Fitting a nanobody to enoyl-CoA hydratase

How can a protein grip a surface where oily side chains sit next to charged ones and exposed backbone? Covering a hydrocarbon releases water and is usually favorable, but covering a polar group is costly unless it finds a new partner. This is the problem posed by a patch of helices and loops on enoyl-CoA hydratase from Mycobacteriales, our target.

The target sequence is: MNHVRTQDFSVIRCASADGIRHIQLSDAERNNTLGPQMVMELRTAIEKSTASETLLFSAEGRNFCAGGDHDELAKLSTDEFRAYVTGLKSLFGEILTASPSVVCVQRAAVGGGAELALRADLILAGDDAYFQFPQLSVGARVGAETLALLISRVGLGKARRWCLTGERIDAPSALKAGLIDDVVEPSELLSVGTDLAKKLAELSGAGVSRFKSTVNSLIVPADHSGIAVR

The binder is a nanobody, and it starts as: EVQLVESGGGLVQAGGSLRLSCAASGFTLSNSNAYWYRQAPGKEREWVAAIVFGGYPYYADSVKGRFTISRDNSKNTVYLQMNSLKPEDTAVYYCNVLVFIDEFDITDYWGQGTQVTVSS

Structure prediction before any mutation:
């Protein structure tokens, strides 16, 4: 099957097979930064998935996703930056509310990259993976939606510590705290993730949709999640 | 009431310098992105410089090396130091600040502009 038959993607690759929509970050030279092009292409790939498909996210190259690139984002006009933020909100919301999802993380998931991984239903990591929430150290914010997901997984204490220190969280520590669901050998990461996605694809779509809606309503307040007004 | 007030514009000979100020009231600049734009008569508004949260400055190629953007958080003010001015720098200069209300909820404010005229 040709991974890019119907759309000319530049920073991702995707394919559908066996009830799985596999979406692979493929901008390895830039550490798969979550820039405007990446956001747009990820949204397109999710939009083109069918309701019966389980989403499988993975990344090519050394790192999963280094988050936003400050140099690239600073060059955006105000209107372009607003469009970027709106697109990012839509992407994260679509992952939270769409078909079941599994994310496979190798090495770095940093800032927006960690936030992206947190939107998946199930998070698998290679034993070489690490997570980092450095937003406060660079004068940025960790949004309320991300904080709600993080606190729900690891509790208030770990969530505060990690965001305040910006410390690197290795895979064993992430698993112990509940940030991720499993740790595997890097060479087996994609195959284990694929098998898990196949299991999710066997579930009733309506049942899963209701389950996710209920979970999200208990954890993430509707449409007004996280007001950081100054 | 939220306000951005630019000042420091004027008439200057080519090769001269001006310092523009943008004083903000009604919100705090420290967690915002600040921009300078300019618009010459009959032309589209163009981006000149930015200072993002974290304090890193960025510049359009046409002004790099000649202009310096800075921010003084204690005075809630953004500055644009313009050196080695050229006639093509003649424009109305606008301050624009993008403020995060929430992770995904942003708004921006514009100043009224200040005229810079560089005579040959």
């Amino acid at each position: 099957m040709n991974h890019v038959r119907t759309q000319d993607f530049s920073v991702i690759r995707c394919a559908s097979a066996d009830g799985i929509r596999h979406i692979q970050l493929s901008d390895a030279e830039r550490n798969n930064t979550l820039g405007p092009q990446m956001v747009m292409e990820l949204r397109t790939a999710i939009e083109k998935s069918t309701a019966s498909e389980t989403l499988l996210f993975s990344a090519e190259g050394r790192n999963f996703c280094a988050g936003g690139d400050h140099d690239e984002l600073a060059k955006l006009s105000t209107d372009e930056f607003r469009a970027y933020v709106t697109g990012l909100k839509s992407l994260f919301g679509e992952i939270l509310t769409a078909s079941p999802s599994v994310v496979c993380v190798q090495r770095a998931a940093v800032g927006g990259g960690a936030e992206l991984a947190l939107r998946a239903d199930l998070i698998l990591a290679g034993d070489d993976a690490y997570f980092q929430f450095p937003q406060l150290s660079v004068g940025a914010r960790v949004g309320a939606e991300t904080l709600a997901l993080l606190i729900s997984r690891v509790g208030l204490g770990k969530a505060r510590r990690w965001c305040l220190t910006g410390e690197r969280i290795d895979a064993p520590s992430a698993l112990k705290a509940g940030l991720i669901d499993d740790v595997v050998e890097p060479s087996e990461l994609l195959s284990v993730g694929t098998d898990l996605a196949k299991k999710l694809a066997e579930l009733s779509g309506a049942g899963v949709s209701r389950f996710k809606s209920t979970v999200n309503s208990l954890i993430v307040p509707a449409d007004h999640s996280g007001i950081a007004v100054r | 009431e939220v306000q951005l007030v630019e000042s420091g514009g004027g008439l200057v000979q080519a090769g001269g310098s001006l310092r523009l100020s943008c004083a903000a009231s009604g919100f705090t600049l420290s967690n915002s992105n600040a921009y300078w734009y300019r618009q010459a008569p009959g032309k589209e508004r163009e981006w000149v410089a930015a200072i993002v949260f974290g304090g890193y400055p960025y510049y359009a190629d046409s002004v790099k090396g000649r202009f310096t953007i800075s921010r003084d958080n204690s005075k809630n003010t953004v500055y644009l130091q313009m050196n080695s001015l050229k006639p093509e720098d003649t424009a109305v200069y606008y301050c624009n600040v993008l403020v995060f209300i929430d992770e995904f909820d942003i708004t921006d404010y514009w100043g009224q502009g200040t005229q810079v005229t560089v005579s040959s």

Residues are numbered sequentially along each chain, with no antibody numbering scheme. No experiment supports the structures or binding outcomes here; all are computed predictions.

At the start, the binder's CDR3 loop lies along the target helix running from Thr78 to Phe92, while its CDR2 loop meets target Ala74, Gly139 and Ala140. A script chooses the substitutions, and each mutant is built on and compared with the current lead, initially this starting design.

Is the L98K mutant predicted to be a tighter or a looser binder than the current lead? Looser, so it is set aside. The binder's Leu98, in CDR3, rests against target Thr78 and Phe81. With lysine there, no reliable pose emerges, so we cannot inspect new contacts. A reasonable inference is that a charged tip is a poor substitute for leucine beside an aromatic ring.

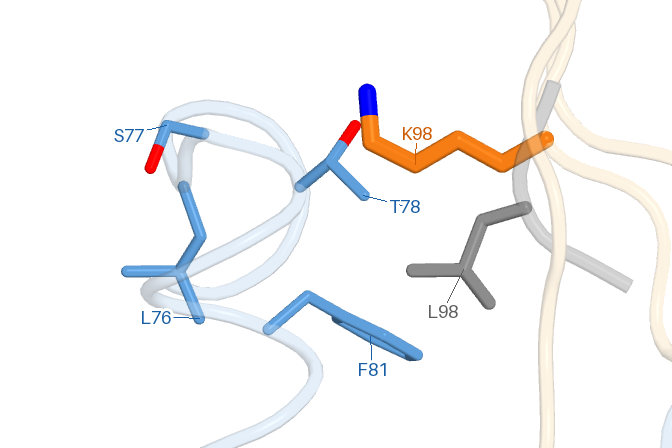
L98K near target Leu76, Ser77, Thr78 and Phe81, with the old side chain gray, the new one orange and target residues blue. Each close-up shows one of several predicted models, with close polar atoms joined by dashes; the discussion ignores those that don't recur across predictions.

Is predicted binding worse or better with E103L? Worse, and the lead stands. Glu103 in the binder's CDR3 touches target Gly143 and lies near the like-charged Glu115 of the target. Leucine removes that potential repulsion, yet the mutant cannot be placed with confidence. The surroundings also include target Arg119, Arg141 and backbone groups, which may prefer a polar neighbor.

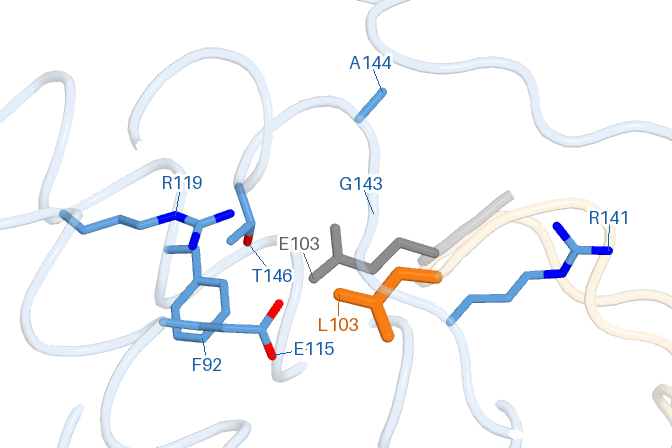
E103L, laid onto the earlier design's pose, near target Glu115, Arg119, Arg141 and Gly143.

Does the E103D mutant lose or gain predicted affinity? Neither, so Glu103 stays. The shorter aspartate keeps the contact with target Gly143, adds one with Ala144, and hydrogen-bonds to the backbone of Ala144 and Glu145. Meanwhile, binder Phe53 trades target Gly139 and Ala140 for Leu73. Both acids serve where leucine does not, which suggests that polarity matters more than length here.

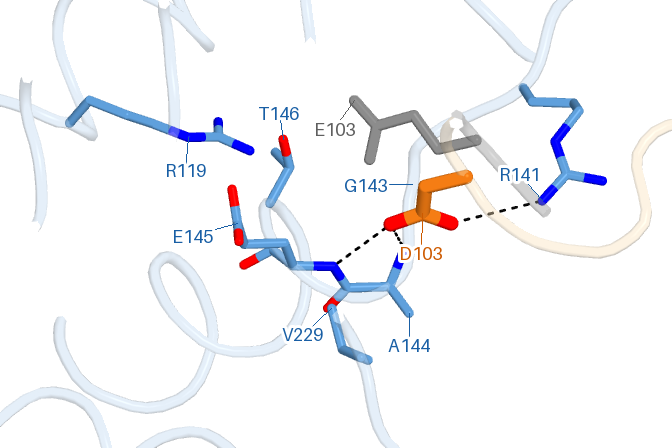
E103D with target Gly143, Ala144, Glu145 and Thr146.

Do V52I and G54R together cost anything in predicted binding? No, they bring a large gain, and this mutant becomes the current lead. Both sit in CDR2. Where the binder's Val52 reaches only target Ala74, isoleucine also reaches His70 and Leu73. Where Gly54 merely brushes target Val138, arginine lies against it and forms a hydrogen bond between the two backbones. Binder Phe53 also picks up target His70 and Leu73 while leaving Gly139. The loop appears better seated, though we cannot divide the credit between the substitutions.

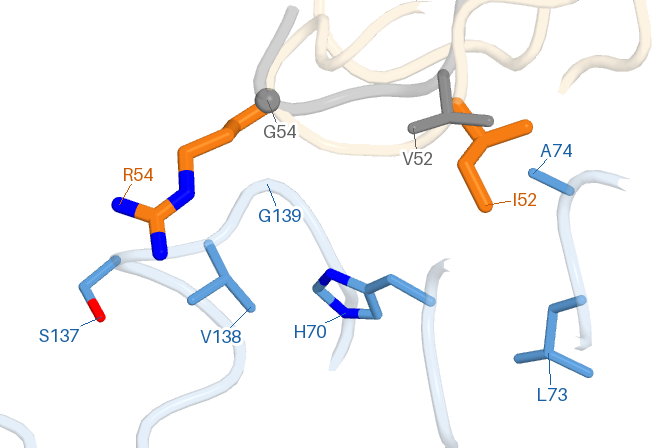
V52I and G54R with target His70, Leu73, Ala74 and Val138.

Suppose we say that a mutant with D102N and T107V binds about as well as the current lead: true or false? False, as it is predicted to bind worse, and it is dropped. In the binder's CDR3, Asp102 grazes target Arg141, Gly143 and Ala144, and Thr107 grazes Arg82. Neither replacement keeps a persistent contact. Such faint contacts do little to explain the decline, and either substitution could be responsible.

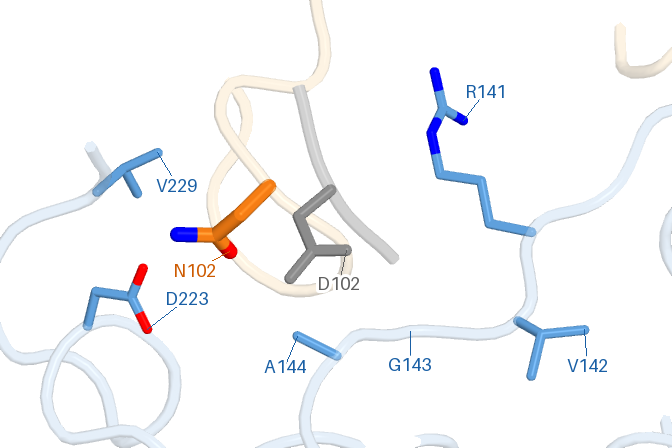
D102N near target Arg141, Gly143 and Ala144.

Is the interaction likely to be reinforced by F53Y and Y56F? Yes, the prediction improves, and both pass into the current lead. One CDR2 ring gains a hydroxyl while another loses one. The binder's Phe53 touches target His70, Leu73 and Ala140; tyrosine gives up Leu73 but adds Phe81 and Gly139. Binder Tyr56 only skims target Asp71, whereas phenylalanine settles against His70 and Val138. Binder Asn31 also meets target Gly139. Fuller coverage by the rings is a plausible reason, with neither substitution tested alone.

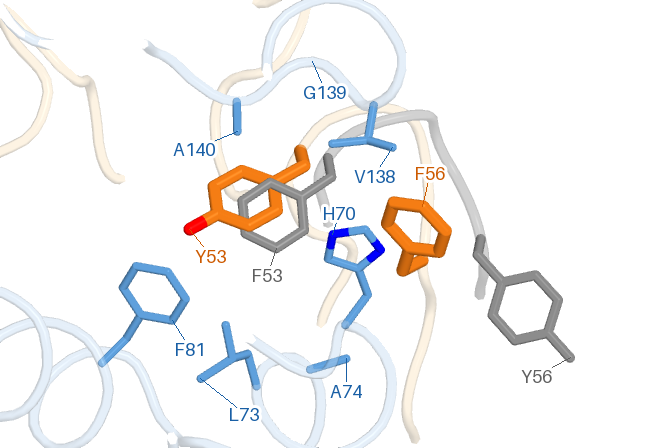
F53Y and Y56F with target His70, Phe81, Val138, Gly139 and Ala140.

Should we expect a tighter or a looser binder from F27Y with L98R? A much looser one, so the lead is unchanged. Position 27, in CDR1, has no lasting target contact with either ring. Arginine at binder position 98 abandons leucine's contact with target Phe81, lying instead against Ser77 and Thr78 and hydrogen-bonding to Thr78 and the Leu76 backbone. The whole pose shifts: binder Trp47 and Tyr58 find new contacts, but Tyr35 loses its touch on target Thr78 and Tyr37 its bond to that residue's backbone. F27Y may contribute, but the result agrees with L98K in suggesting that positive charge suits position 98 poorly.

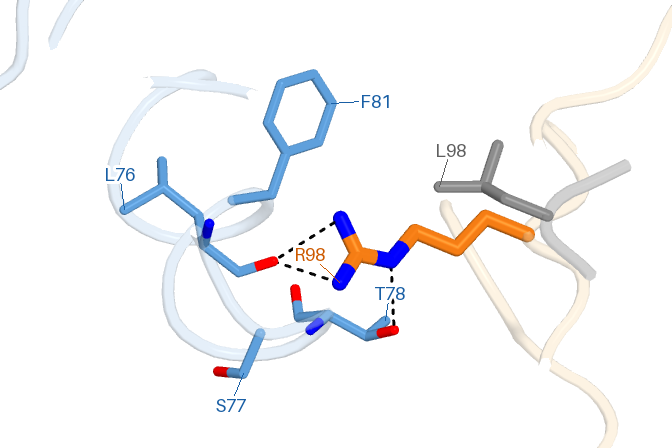
L98R with target Leu76, Ser77, Thr78 and Phe81, the old binder laid onto the new pose.

With T28E and Y58L, does computed binding get worse or better? Far worse, and neither is kept. The binder's Thr28, in CDR1, has no regular partner on the target, while Tyr58, in CDR2, leans on target Ala74 and Lys75. The mutant yields no dependable pose, so we cannot tell whether the added charge, the exchange of a ring for a branched side chain, or both are to blame.

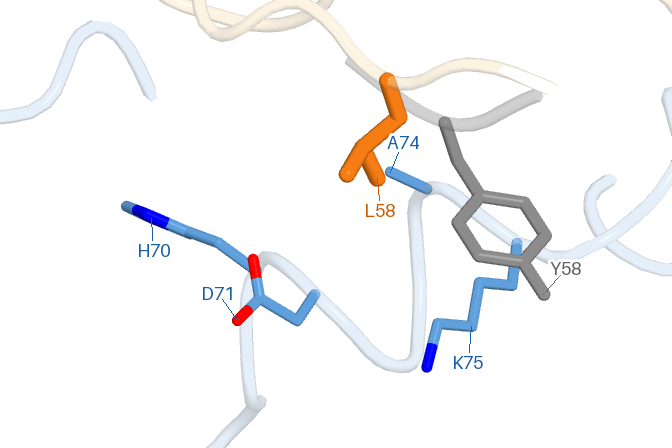
Y58L near target His70, Asp71, Ala74 and Lys75.

Can you tell whether N31T with N33T loses or gains affinity? It is predicted to lose a great deal, and it is discarded. In the binder's CDR1, Asn31 touches target Gly139 and Asn33 just reaches Phe81; neither threonine holds a contact. Binder Glu103 gains a salt bridge to target Arg119 and a hydrogen bond to the Glu145 backbone, but Tyr35, Ile52 and Tyr53 lose target Thr78, Leu73 and Phe81, respectively. Threonine branches close to the backbone and may unsettle the neighboring loops.

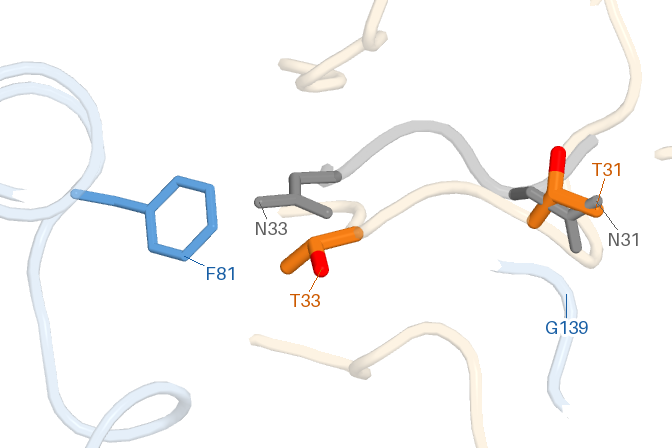
N31T and N33T with target Phe81 and Gly139.

Is there a predicted cost to I101L and D108A? Yes, a heavy one, so the lead stays. Both lie in CDR3. The binder's Ile101 has no stable contact, and leucine only brushes target Arg141, Ile227 and Val229. Binder Asp108 forms a salt bridge with target Arg82, which alanine can touch but cannot pair with. Binder Leu98 also reaches that arginine, while Asn31 and Tyr53 lose target Gly139 and Phe81. The broken charge pair is the likeliest cause, although this mutant does not isolate it.

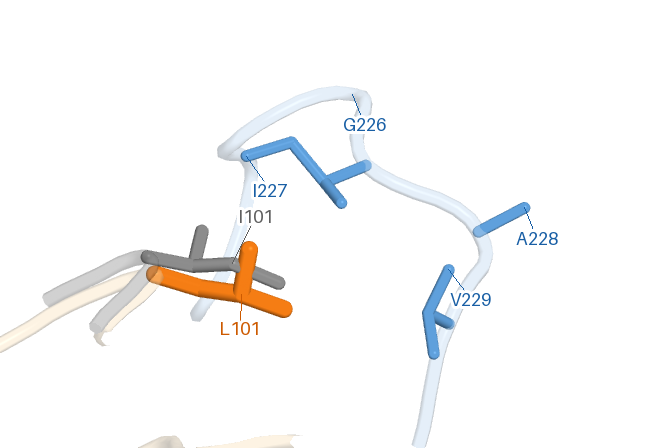
I101L near target Gly226, Ile227, Ala228 and Val229.

The D102R mutant and the current lead bind about equally: true or false? False; the mutant is predicted to bind far worse and is left behind. In this comparison, the binder's Asp102 hydrogen-bonds to the backbone of target Ala144. Arginine instead makes glancing contact with target Gly226, Ile227, Ala228 and Arg230. Other contacts rearrange, with binder Tyr53 leaving target Phe81 and Asn31 leaving Gly139. A positive charge may be unwelcome so near target Arg141 and Arg230.

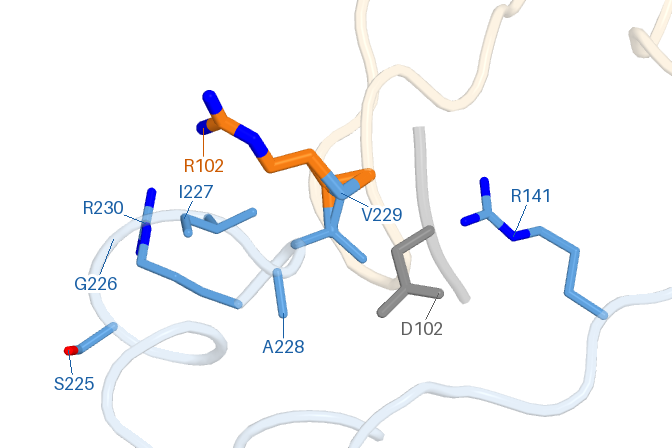
D102R with target Arg141 and the stretch from Ser225 to Arg230.

Is Y58G likely to strengthen the interaction? Yes, binding is predicted to improve, and this mutant becomes the current lead. The binder's Tyr58 rests on target Ala74 and Lys75, while glycine scarcely reaches Ala74. However, Trp47 in the binder's framework now lies against target Lys75. Removing the side chain may make room for the tryptophan or relax CDR2, benefits that the earlier leucine would not necessarily offer.

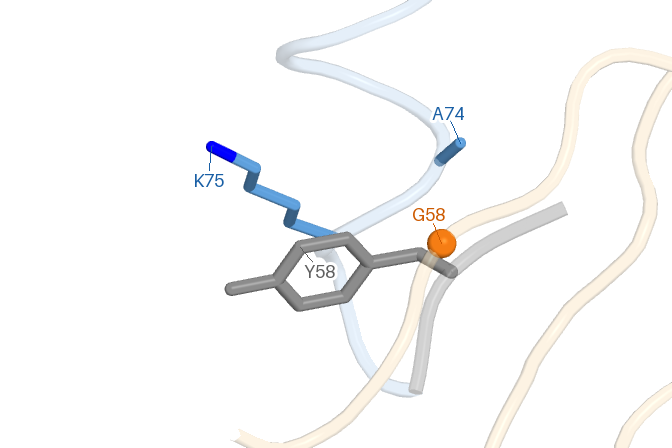
Y58G with target Ala74 and Lys75.

Does D102Y make for a tighter or a looser binder? Neither, by prediction, so Asp102 remains. The binder's aspartate only grazes target Arg141 in this lead, and tyrosine grazes Arg141 and Ser225. Nearby, binder Phe100 gains target Val85 while Phe104 loses Leu88. Position 102 apparently needs no negative charge and accepts bulk, which points to positive charge as the trouble with arginine.

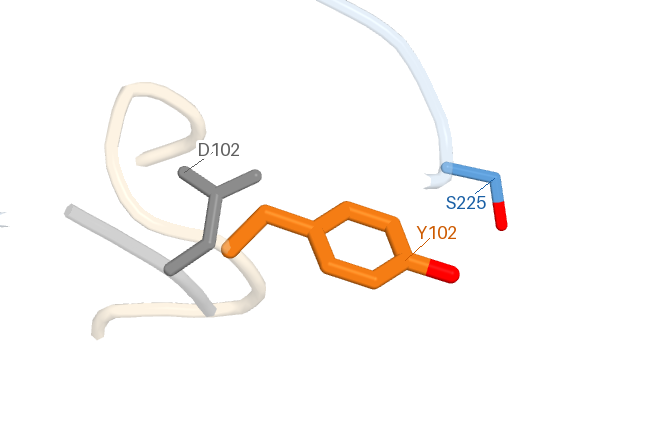
D102Y beside target Ser225.

Is modelled binding worse or better with R54K? It is essentially unchanged, and Arg54 stays. Lysine loses the binder arginine's contact with target Ser137, including a hydrogen bond to its backbone. It still lies against target Val138 and keeps the bond between the backbones. The shared Val138 interactions therefore seem to matter more than arginine's particular tip.

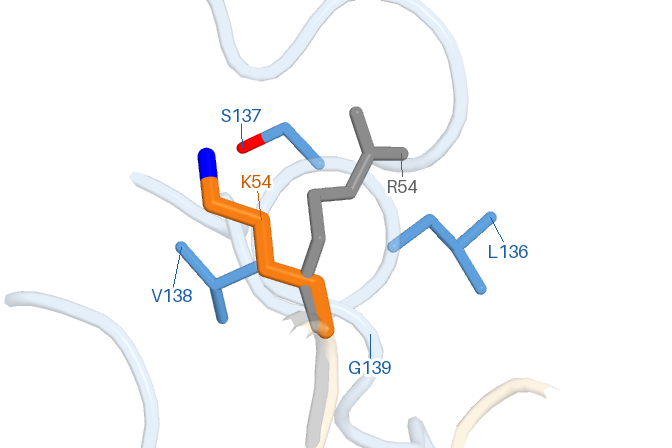
R54K with target Leu136, Ser137, Val138 and Gly139.

Would you expect the I52T mutant to lose or gain affinity? It loses heavily in the prediction and is not kept. The binder's Ile52 covers target Leu73 and Ala74, but threonine reaches only Ala74. Next door, binder Tyr53 loses target His70, Phe81 and Gly139, despite new contacts from binder Asn33 to Phe81 and Arg54 to His70. Threonine is smaller and more polar, so a full hydrocarbon side chain here probably both covers Leu73 and helps position the adjacent ring.

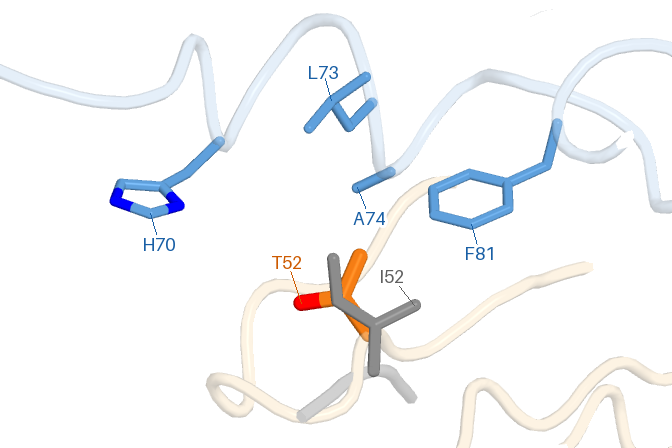
I52T with target His70, Leu73, Ala74 and Phe81.

Do Y53F and D102G cost us any binding? No, predicted binding holds about level, and the lead is retained. Phenylalanine at binder position 53 keeps tyrosine's contacts with target His70, Phe81, Gly139 and Ala140 and adds Leu73. Glycine at 102, like aspartate, only skims target Arg141. Binder Phe100 gains target Val85, and Glu103 gains a hydrogen bond involving backbone with Arg141. Unless the substitutions offset each other, both the hydroxyl at 53 and the side chain at 102 are dispensable.

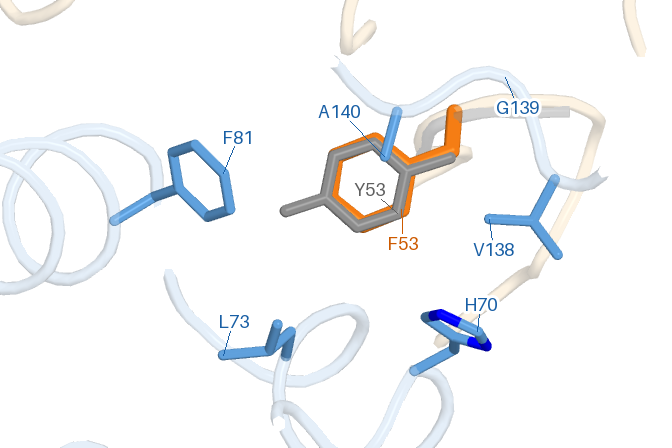
Y53F with target His70, Leu73, Phe81, Val138, Gly139 and Ala140.

Is it true or false that the Y35G mutant binds about as well as the current lead? False; it is predicted to bind far worse, so Tyr35 stays. This CDR1 ring of the binder lies against target Thr78, and glycine offers no lasting contact. Binder Tyr37 comes to rest on Thr78, evidently without making up the difference. Removing the ring probably leaves a gap and may also weaken support for the surrounding binder residues.

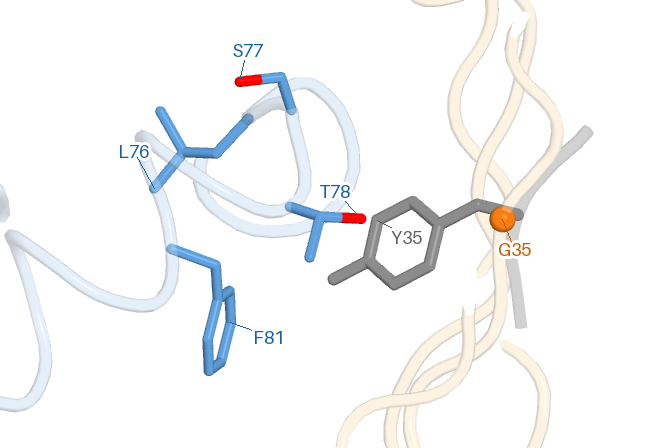
Y35G with target Leu76, Ser77, Thr78 and Phe81.

The best design overall thus carries V52I, F53Y, G54R, Y56F and Y58G, all in CDR2. It is predicted to bind far better than the starting design, and its interface is modelled with confidence.

Its sequence is: EVQLVESGGGLVQAGGSLRLSCAASGFTLSNSNAYWYRQAPGKEREWVAAIIYRGFPGYADSVKGRFTISRDNSKNTVYLQMNSLKPEDTAVYYCNVLVFIDEFDITDYWGQGTQVTVSS

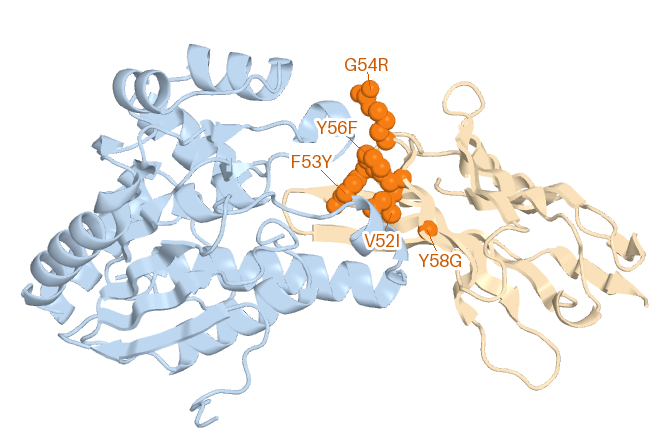
The whole final complex, with the target pale blue, the binder pale orange and side chains that differ from the start as orange spheres.

So what does this target want from a binder? In CDR2, the predictions favor isoleucine at 52 over target Leu73 and Ala74, aromatic rings at 53 and 56 around target His70, and arginine or lysine at 54 against target Val138. They favor glycine at 58, with binder Trp47 reaching target Lys75.

Around target Thr78 and Phe81, they favor keeping the binder's Tyr35 ring and nonpolar Leu98, and, less certainly, Asp108 paired with target Arg82. Binder Tyr37 and Asn96 hydrogen-bond to Thr78, while Phe100, Phe104 and Ile106 cover the helix from Phe81 to Phe92, though none of these is tested by substitution. Position 103 does well with either acid, and 102 tolerates quite different side chains.

The predictions argue against positive charge at binder positions 98 and 102, leucine at 103, threonine at 52, paired threonines at 31 and 33, and removal of the ring at 35. They also warn that new hydrogen bonds or salt bridges need not help when they come at the expense of the close fit around target Thr78 and Phe81.